Q: What chemical problem does this site on an archaeal threonyl-tRNA synthetase editing protein pose for a nanobody?

A: It mixes acidic, basic and nonpolar side chains across helices, strands and loops, so a binder must repay the cost of displacing water with well-placed partners. Every structure and effect described here is a computed prediction, not a measurement.

Q: Numbering runs sequentially along each chain, without antibody conventions. The target is: MKLLMFHAKEFWYKPHAGLGDAAESDKITDAIVAFIHVEESDKDRVEEIVGKSAGNIQWLAKKNNTDKVVLHSFAHLSSSKAEPETADRIIQKIGEKLKKNLTAQTVPFGRFYEFSIHVFGQSLAKVFKDI

The starting nanobody is: QVQLVESGGGLVQPGGSLRLSCAASGFAFRYYQMGWFRQDPGKEREFVAALSQSGDDAAYADSVKGRFTISRDNAKNTLYLQMNNPKPEDTAVYYCARPRWNTRLDNVERYTYWGQGTQVTVSS

Co-folded model of the target and the binder:
């Protein structure tokens, strides 16, 4: 699993053009945005991957004094990728684990999303983990 | 646009049963925990029950434990409240609700999207 995390001053997402105002969008401030690439081999170690991913996200949220987390599937960080259903299931398990101590959103699967991210300048505002 | 539409309210006798439904639209329903709340005239809304995204984890108010069951059908974008053995004190308007962020199920302050409500009246 590749985990690319940012401490965002602002993050917004909206459905790609042609979906109109009826489609879900949001604008979030002061949050950890986790771009998650689930890899093919991750299907064989789900409990470990969920635990390590949630732990890293919680650690970064604490370091940046925020309780808000956005999870976004981002299959652009590796040449290996899990099936969409497996990736979605793993990411939802991470979200369910995180909500015990944090507040969480997941950018939904099945749509193309336009997004903008404004990242803080501190070094701990940008963290990559290979899990 | 988040829309939540409750139905299934009405008159029920003590010891009977009633099932409430909440039809959800305008958002990806299966990604959100959901809750049921109720309100008497002149009182604040009170927490009844909440259910996780998968439906595997539930929280209940002490006053309804063992009598009410929360469930969901993610394929139909529908939340349910099964009300068994209702009491006169269960008389209220029942609201379906969603938070902006998934959180602890009973974190009532996080539920910010609401339906119009459905009246439940338990005869004495």
């Amino acid at each position: 699993m590749k985990l690319l995390m940012f401490h965002a001053k602002e993050f917004w997402y909206k459905p790609h053009a042609g979906l109109g105002d009826a489609a879900e969008s949001d604008k979030i401030t002061d949050a950890i945005v986790a771009f998650i690439h689930v890899e093919e081999s991750d299907k064989d170690r789900v409990e470990e991957i969920v635990g390590k991913s949630a732990g890293n996200i919680q650690w970064l949220a604490k370091k940046n004094n925020t309780d808000k987390v956005v999870l976004h599937s981002f299959a652009h960080l590796s040449s290996s990728k899990a099936e969409p259903e497996t990736a979605d299931r793993i990411i939802q398990k991470i979200g369910e684990k995180l909500k015990k101590n944090l507040t969480a959103q997941t950018v939904p699967f099945g749509r193309f999303y336009e997004f903008s991210i404004h990242v803080f300048g501190q070094s701990l505002a940008k963290v990559f983990k290979d899990i | 646009q988040v829309q939540l539409v409750e139905s299934g309210g009405g008159l029920v006798q003590p010891g009977g049963s009633l099932r409430l439904s909440c039809a959800a639209s305008g958002f990806a329903f299966r990604y959100y925990q959901m809750g049921w709340f109720r309100q008497d005239p002149g009182k604040e809304r009170e927490f009844v029950a909440a259910l996780s995204q998968s439906g595997d984890d539930a929280a209940y108010a002490d006053s309804v434990k063992g009598r009410f069951t929360i469930s969901r059908d993610n394929a139909k974008n529908t939340l349910y409240l099964q009300m068994n053995n209702p009491k006169p004190e269960d008389t209220a308007v029942y609201y379906c609700a969603r938070p902006r962020w998934n959180t602890r199920l009973d974190n009532v302050e996080r539920y910010t999207y609401w339906g119009q409500g459905t009246q439940v009246t338990v005869s004495s």

The first step changes the binder's W to R at position 101, R to F at 104 and R to K at 110. Does it bind less well?

A: Yes, far less well, the prediction says, and no reliable pose emerges. In CDR3, W101 lies against the target's I28, K68 and T103 to Q105, R104 bonds to target K99 backbone to backbone, and R110 pairs with target D67. Losing the broad indole ring plausibly hurts, but the changes cannot be separated. The start remains the working design.

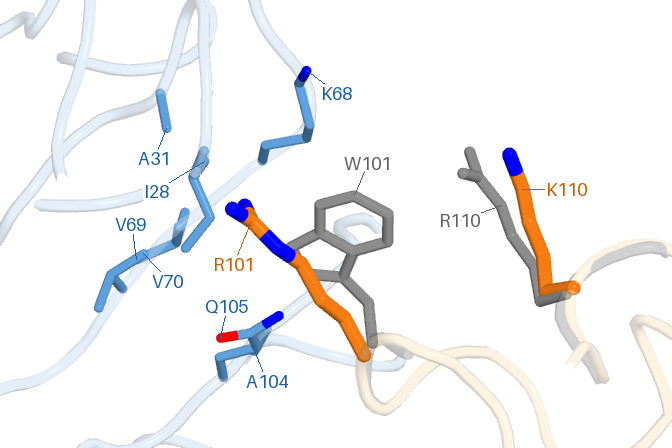
W101R and R110K overlaid on the earlier pose near target I28, K68 and Q105, with old side chains gray, new ones orange and target residues blue. Each close-up shows one of several predicted models, with close polar atoms joined by dashes; the discussion ignores those that don't recur across predictions.

Q: What affinity change is expected from Q to E at position 33, in CDR1?

A: An increase. Q33 only grazes target K99, whereas glutamate forms a salt bridge with it. That apparently outweighs losing the Q53 hydrogen bond to K99 and the R110 pairing with D67, and bringing binder D57 near the like-charged target E96. E33 joins the working design.

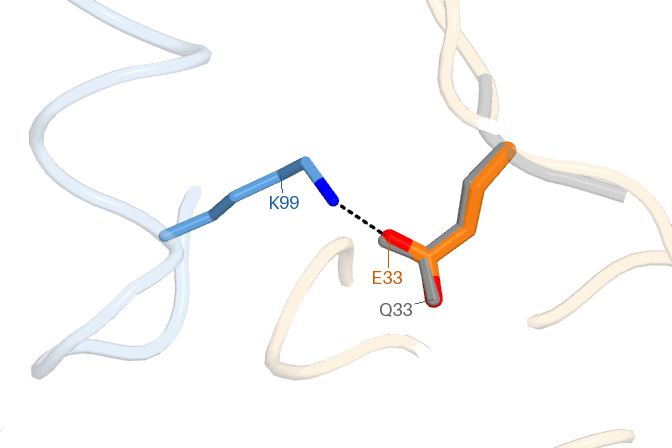
Q33E beside target K99.

Q: Do R to K at position 30, Y to F at 32 and E to N at 33 make a better binder?

A: No, a far worse one is predicted. K30 keeps the salt bridge to target D88, but F32 lacks the hydroxyl that bonds to target E24, and neutral N33 loses the K99 pairing. Binder Q53 and R104 also lose their hold on K99. These lost polar links probably explain the drop.

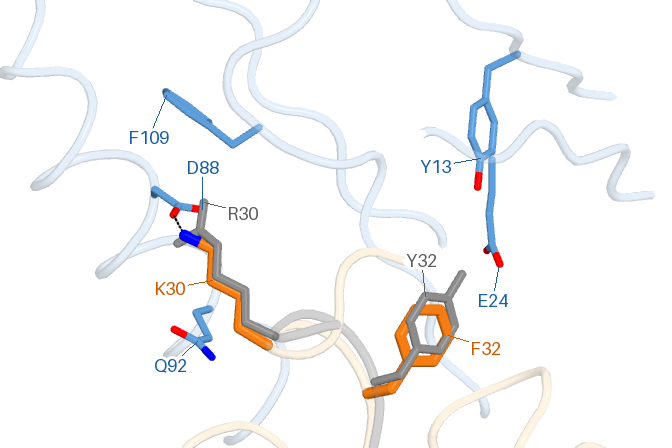
R30K and Y32F near target E24, D88 and Q92.

Q: Is binding preserved with G to N at position 26?

A: Yes, essentially, in the prediction. Either residue only skims the target loop around A22, so the added amide seems to find no partner. G26 stays.

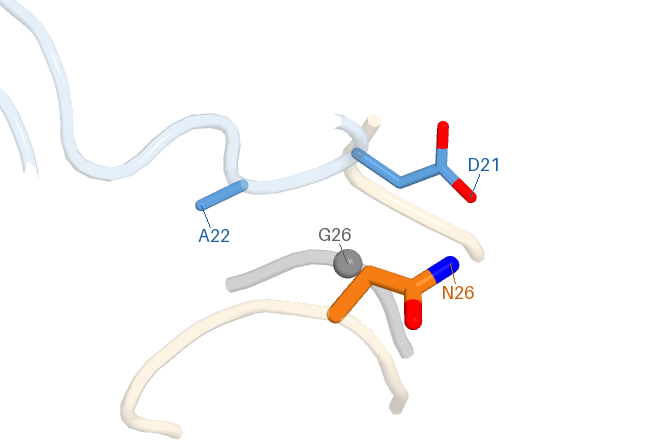
G26N beside target D21 and A22.

Q: With R to S at position 30, Y to H at 32 and T to S at 103, does it bind less well?

A: No, it is predicted to bind better. S30 gives up the D88 salt bridge and merely brushes target Q92, while H32 maintains the hydrogen bond to E24. In CDR3, S103 keeps its backbone bond to K99 and trades a bond to target L102's backbone for packing against target T103. The contacts don't clearly explain the gain, and all three changes carry forward together.

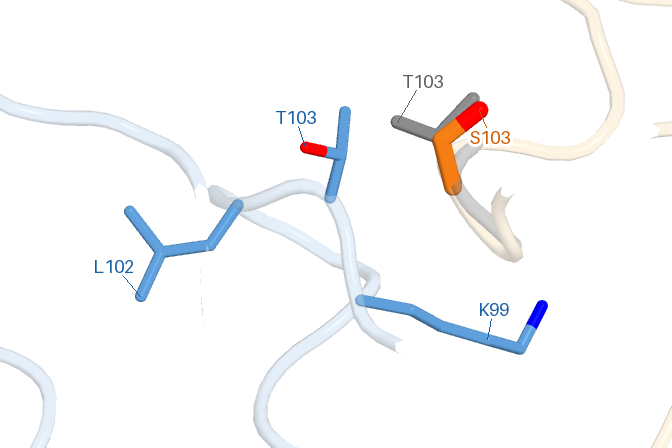
T103S near target K99, L102 and T103.

Q: What is the expected affinity change for S to T at position 52, in CDR2?

A: A decrease. Both residues make only glancing contact with target E96 and K99, but binder S54 loses both hydrogen bonds to E96 and Q53 stops resting on K99. The extra methyl may nudge the loop out of place.

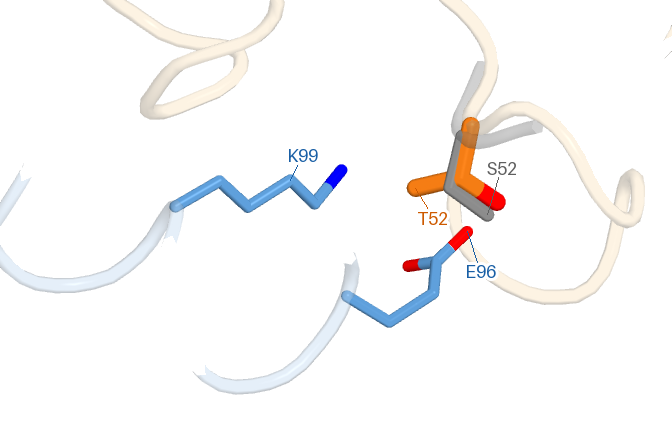
S52T near target E96 and K99.

Q: Does Y to R at position 31 make a better binder?

A: No, the prediction is far worse, with no dependable pose. Y31 hydrogen-bonds to the target's D88 and F109 backbone while lying against Q92, T106 and P108. Arginine can donate hydrogen bonds, but presumably cannot replace that rigid aromatic surface.

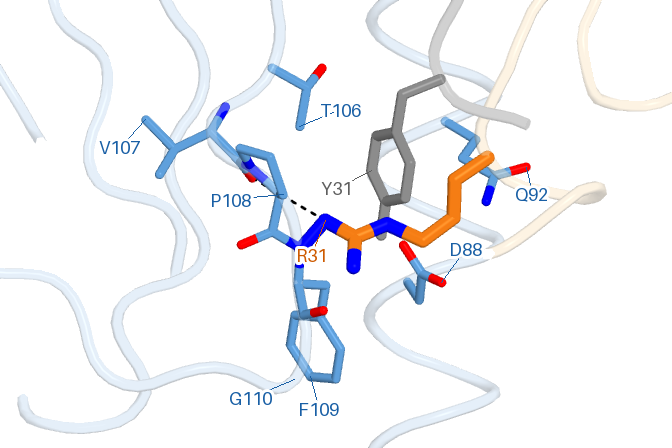
Y31R among target D88, Q92, T106, P108 and F109.

Q: Is binding preserved with S to F at position 30?

A: No, predicted binding falls sharply. F30 turns a faint touch on target Q92 into packing and a backbone hydrogen bond, but binder S103 loses its backbone bond to K99. Accommodating the ring may shift the binder at a cost elsewhere.

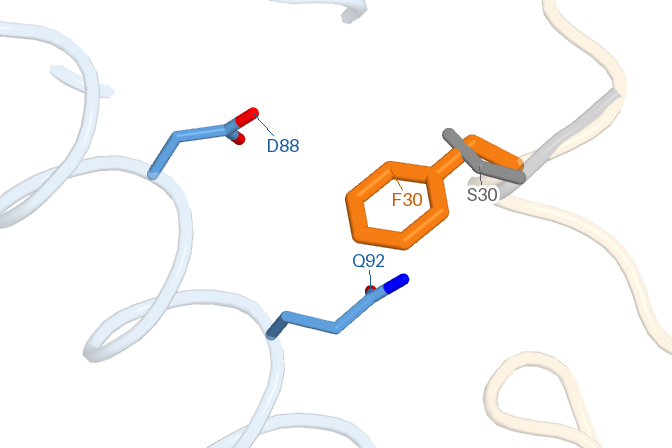
S30F near target D88 and Q92.

Q: Does it bind less well with A to D at position 28, R to P at 100 and S to L at 103?

A: Yes, far less well by prediction, and the pose is uncertain. A28 sits against target P108, an unpromising neighbor for a charge. R100 pairs with target D26 and hydrogen-bonds to K27 and Q105, whereas proline has neither a charge nor a backbone NH. Leucine adds bulk where S103 meets K99 and target T103. Any of these could contribute.

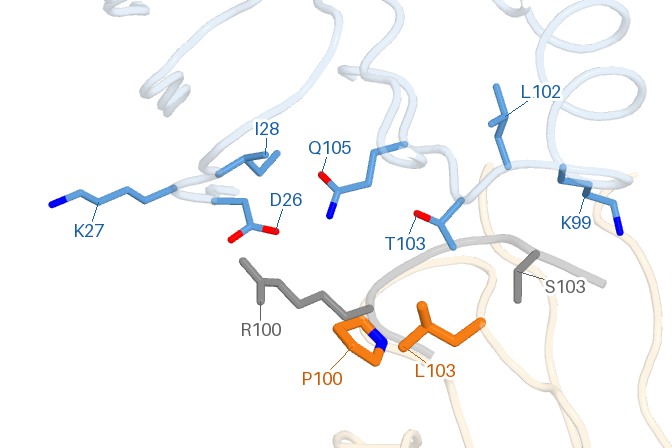
R100P and S103L overlaid on the earlier pose near target D26, K27, K99 and T103.

Q: What affinity change is expected from E to Q at position 33, R to K at 100 and W to K at 101?

A: A large decrease, with no trustworthy pose. Q33 removes the charge facing target K99. Lysine at 100 stays positive but lacks arginine's several hydrogen-bond donors, and at 101 it replaces a ring covering target I28 and V70 with a thin, charged chain. Their separate costs are unknown.

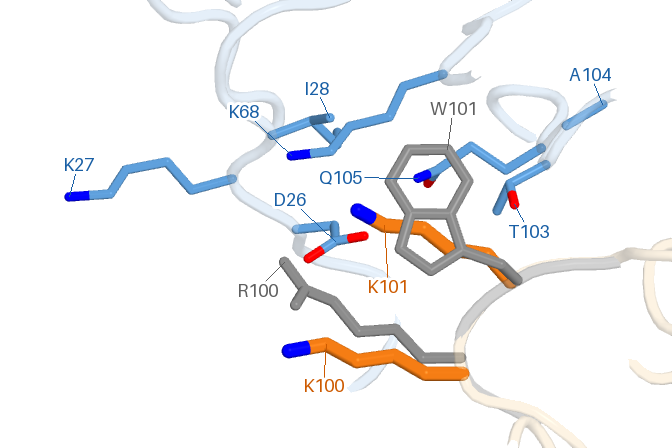
W101K and R100K near target D26, I28, K68 and Q105.

Q: Do H to L at position 32, S to G at 54 and R to G at 104 make a better binder?

A: No, a far worse one is expected, and its placement is unresolved. Leucine cannot reproduce H32's hydrogen bond to target E24. The glycines remove S54's hydroxyl at E96 and R104's packing on target K100, and may also loosen both loops.

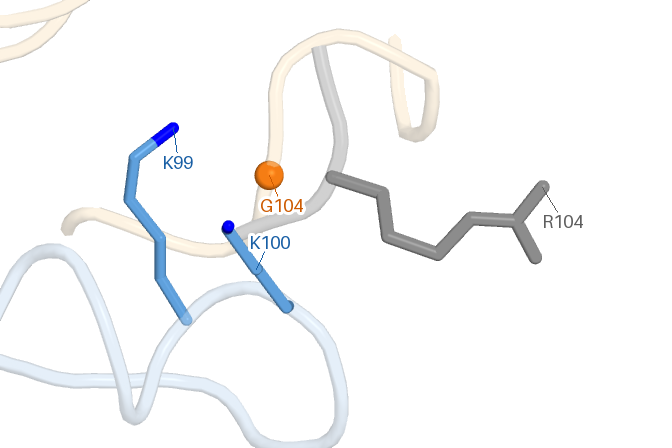
R104G overlaid on the earlier pose beside target K99 and K100.

Q: Is binding preserved with Y to G at position 31, S to T at 54 and R to Q at 100?

A: No, it is predicted to be greatly reduced, without a credible pose. G31 removes the ring against target P108, and Q100 cannot form the D26 salt bridge. T54 keeps a hydroxyl but adds a branch beside E96. The lost ring and charge are plausible causes, though neither is isolated here.

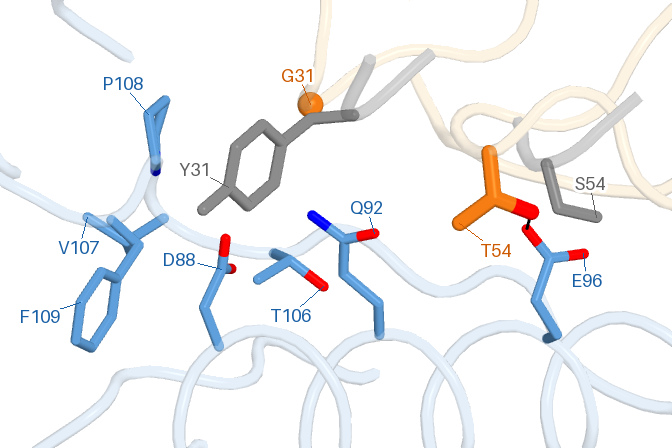
Y31G and S54T near target D88, Q92, E96 and P108.

Q: With S to G at position 52, S to G at 54 and S to F at 103, does it bind less well?

A: Yes, the modelled loss is large. G52, like serine, hardly contacts the target, but G54 loses both bonds to E96. F103 lies against the target's N101 to T103 and forfeits the K99 backbone bond. A new hydrogen bond from binder Q53 to K99 apparently cannot compensate.

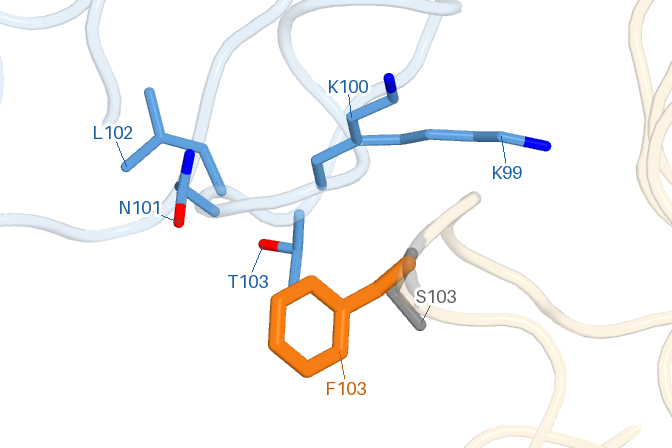
S103F beside target K99 through T103.

Q: What is the expected affinity change for S to P at position 30?

A: None to speak of. Proline gains a backbone hydrogen bond to target Q92, which serine only brushes. Phenylalanine makes that bond too, so it seems to be worth little. S30 stays.

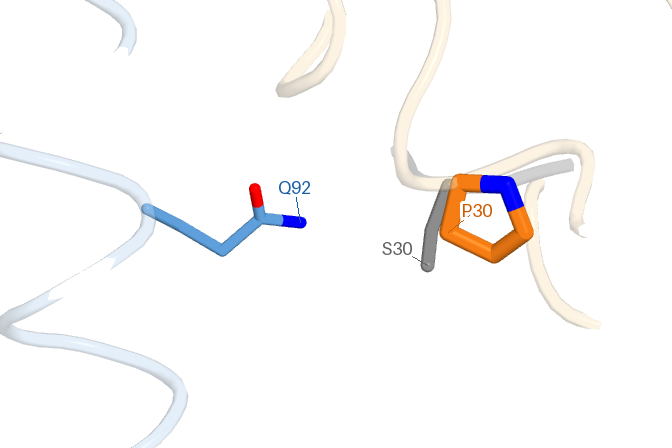
S30P beside target Q92.

Q: Does S to Q at position 103 make a better binder?

A: No, a worse one is predicted. Glutamine still packs against target T103 but loses the backbone bond to K99, even as binder Q53 gains a hydrogen bond there. Serine and threonine keep that backbone bond while glutamine and phenylalanine lose it, suggesting that it needs a small side chain.

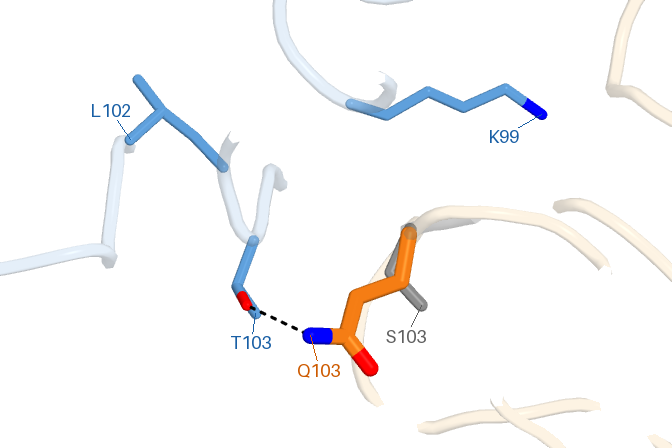
S103Q near target K99, L102 and T103.

Q: Which design is best overall?

A: The one carrying S30, H32, E33 and S103. It is predicted to bind far better than the start, with a confidently modelled interface. Its sequence is: QVQLVESGGGLVQPGGSLRLSCAASGFAFSYHEMGWFRQDPGKEREFVAALSQSGDDAAYADSVKGRFTISRDNAKNTLYLQMNNPKPEDTAVYYCARPRWNSRLDNVERYTYWGQGTQVTVSS

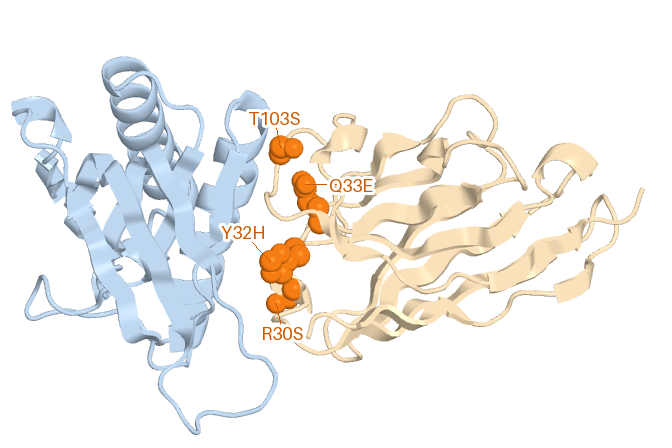
The final complex, with the target pale blue, the binder pale orange and side chains that differ from the start as orange spheres.

Q: What does this target want from a binder?

A: The predictions favor tyrosine at binder position 31, against target Q92 and P108, and an acid at 33 facing K99. They favor a hydrogen-bonding residue at 32 for E24, and serines at 52 and 54 beside E96. In CDR3, they favor R100 for D26, W101 across the strands and a small residue at 103, with the backbone of 102 to 104 bonding to target A104 and K99. Support for 32, 54, 100 and 101 comes only from contacts and combined changes.

Position 26 tolerates asparagine, and 30 accepts serine or proline. The predictions argue against phenylalanine at 30, arginine at 31, branching at 52 and bulk at 103, and against new contacts that cost existing hydrogen bonds to E96 and K99.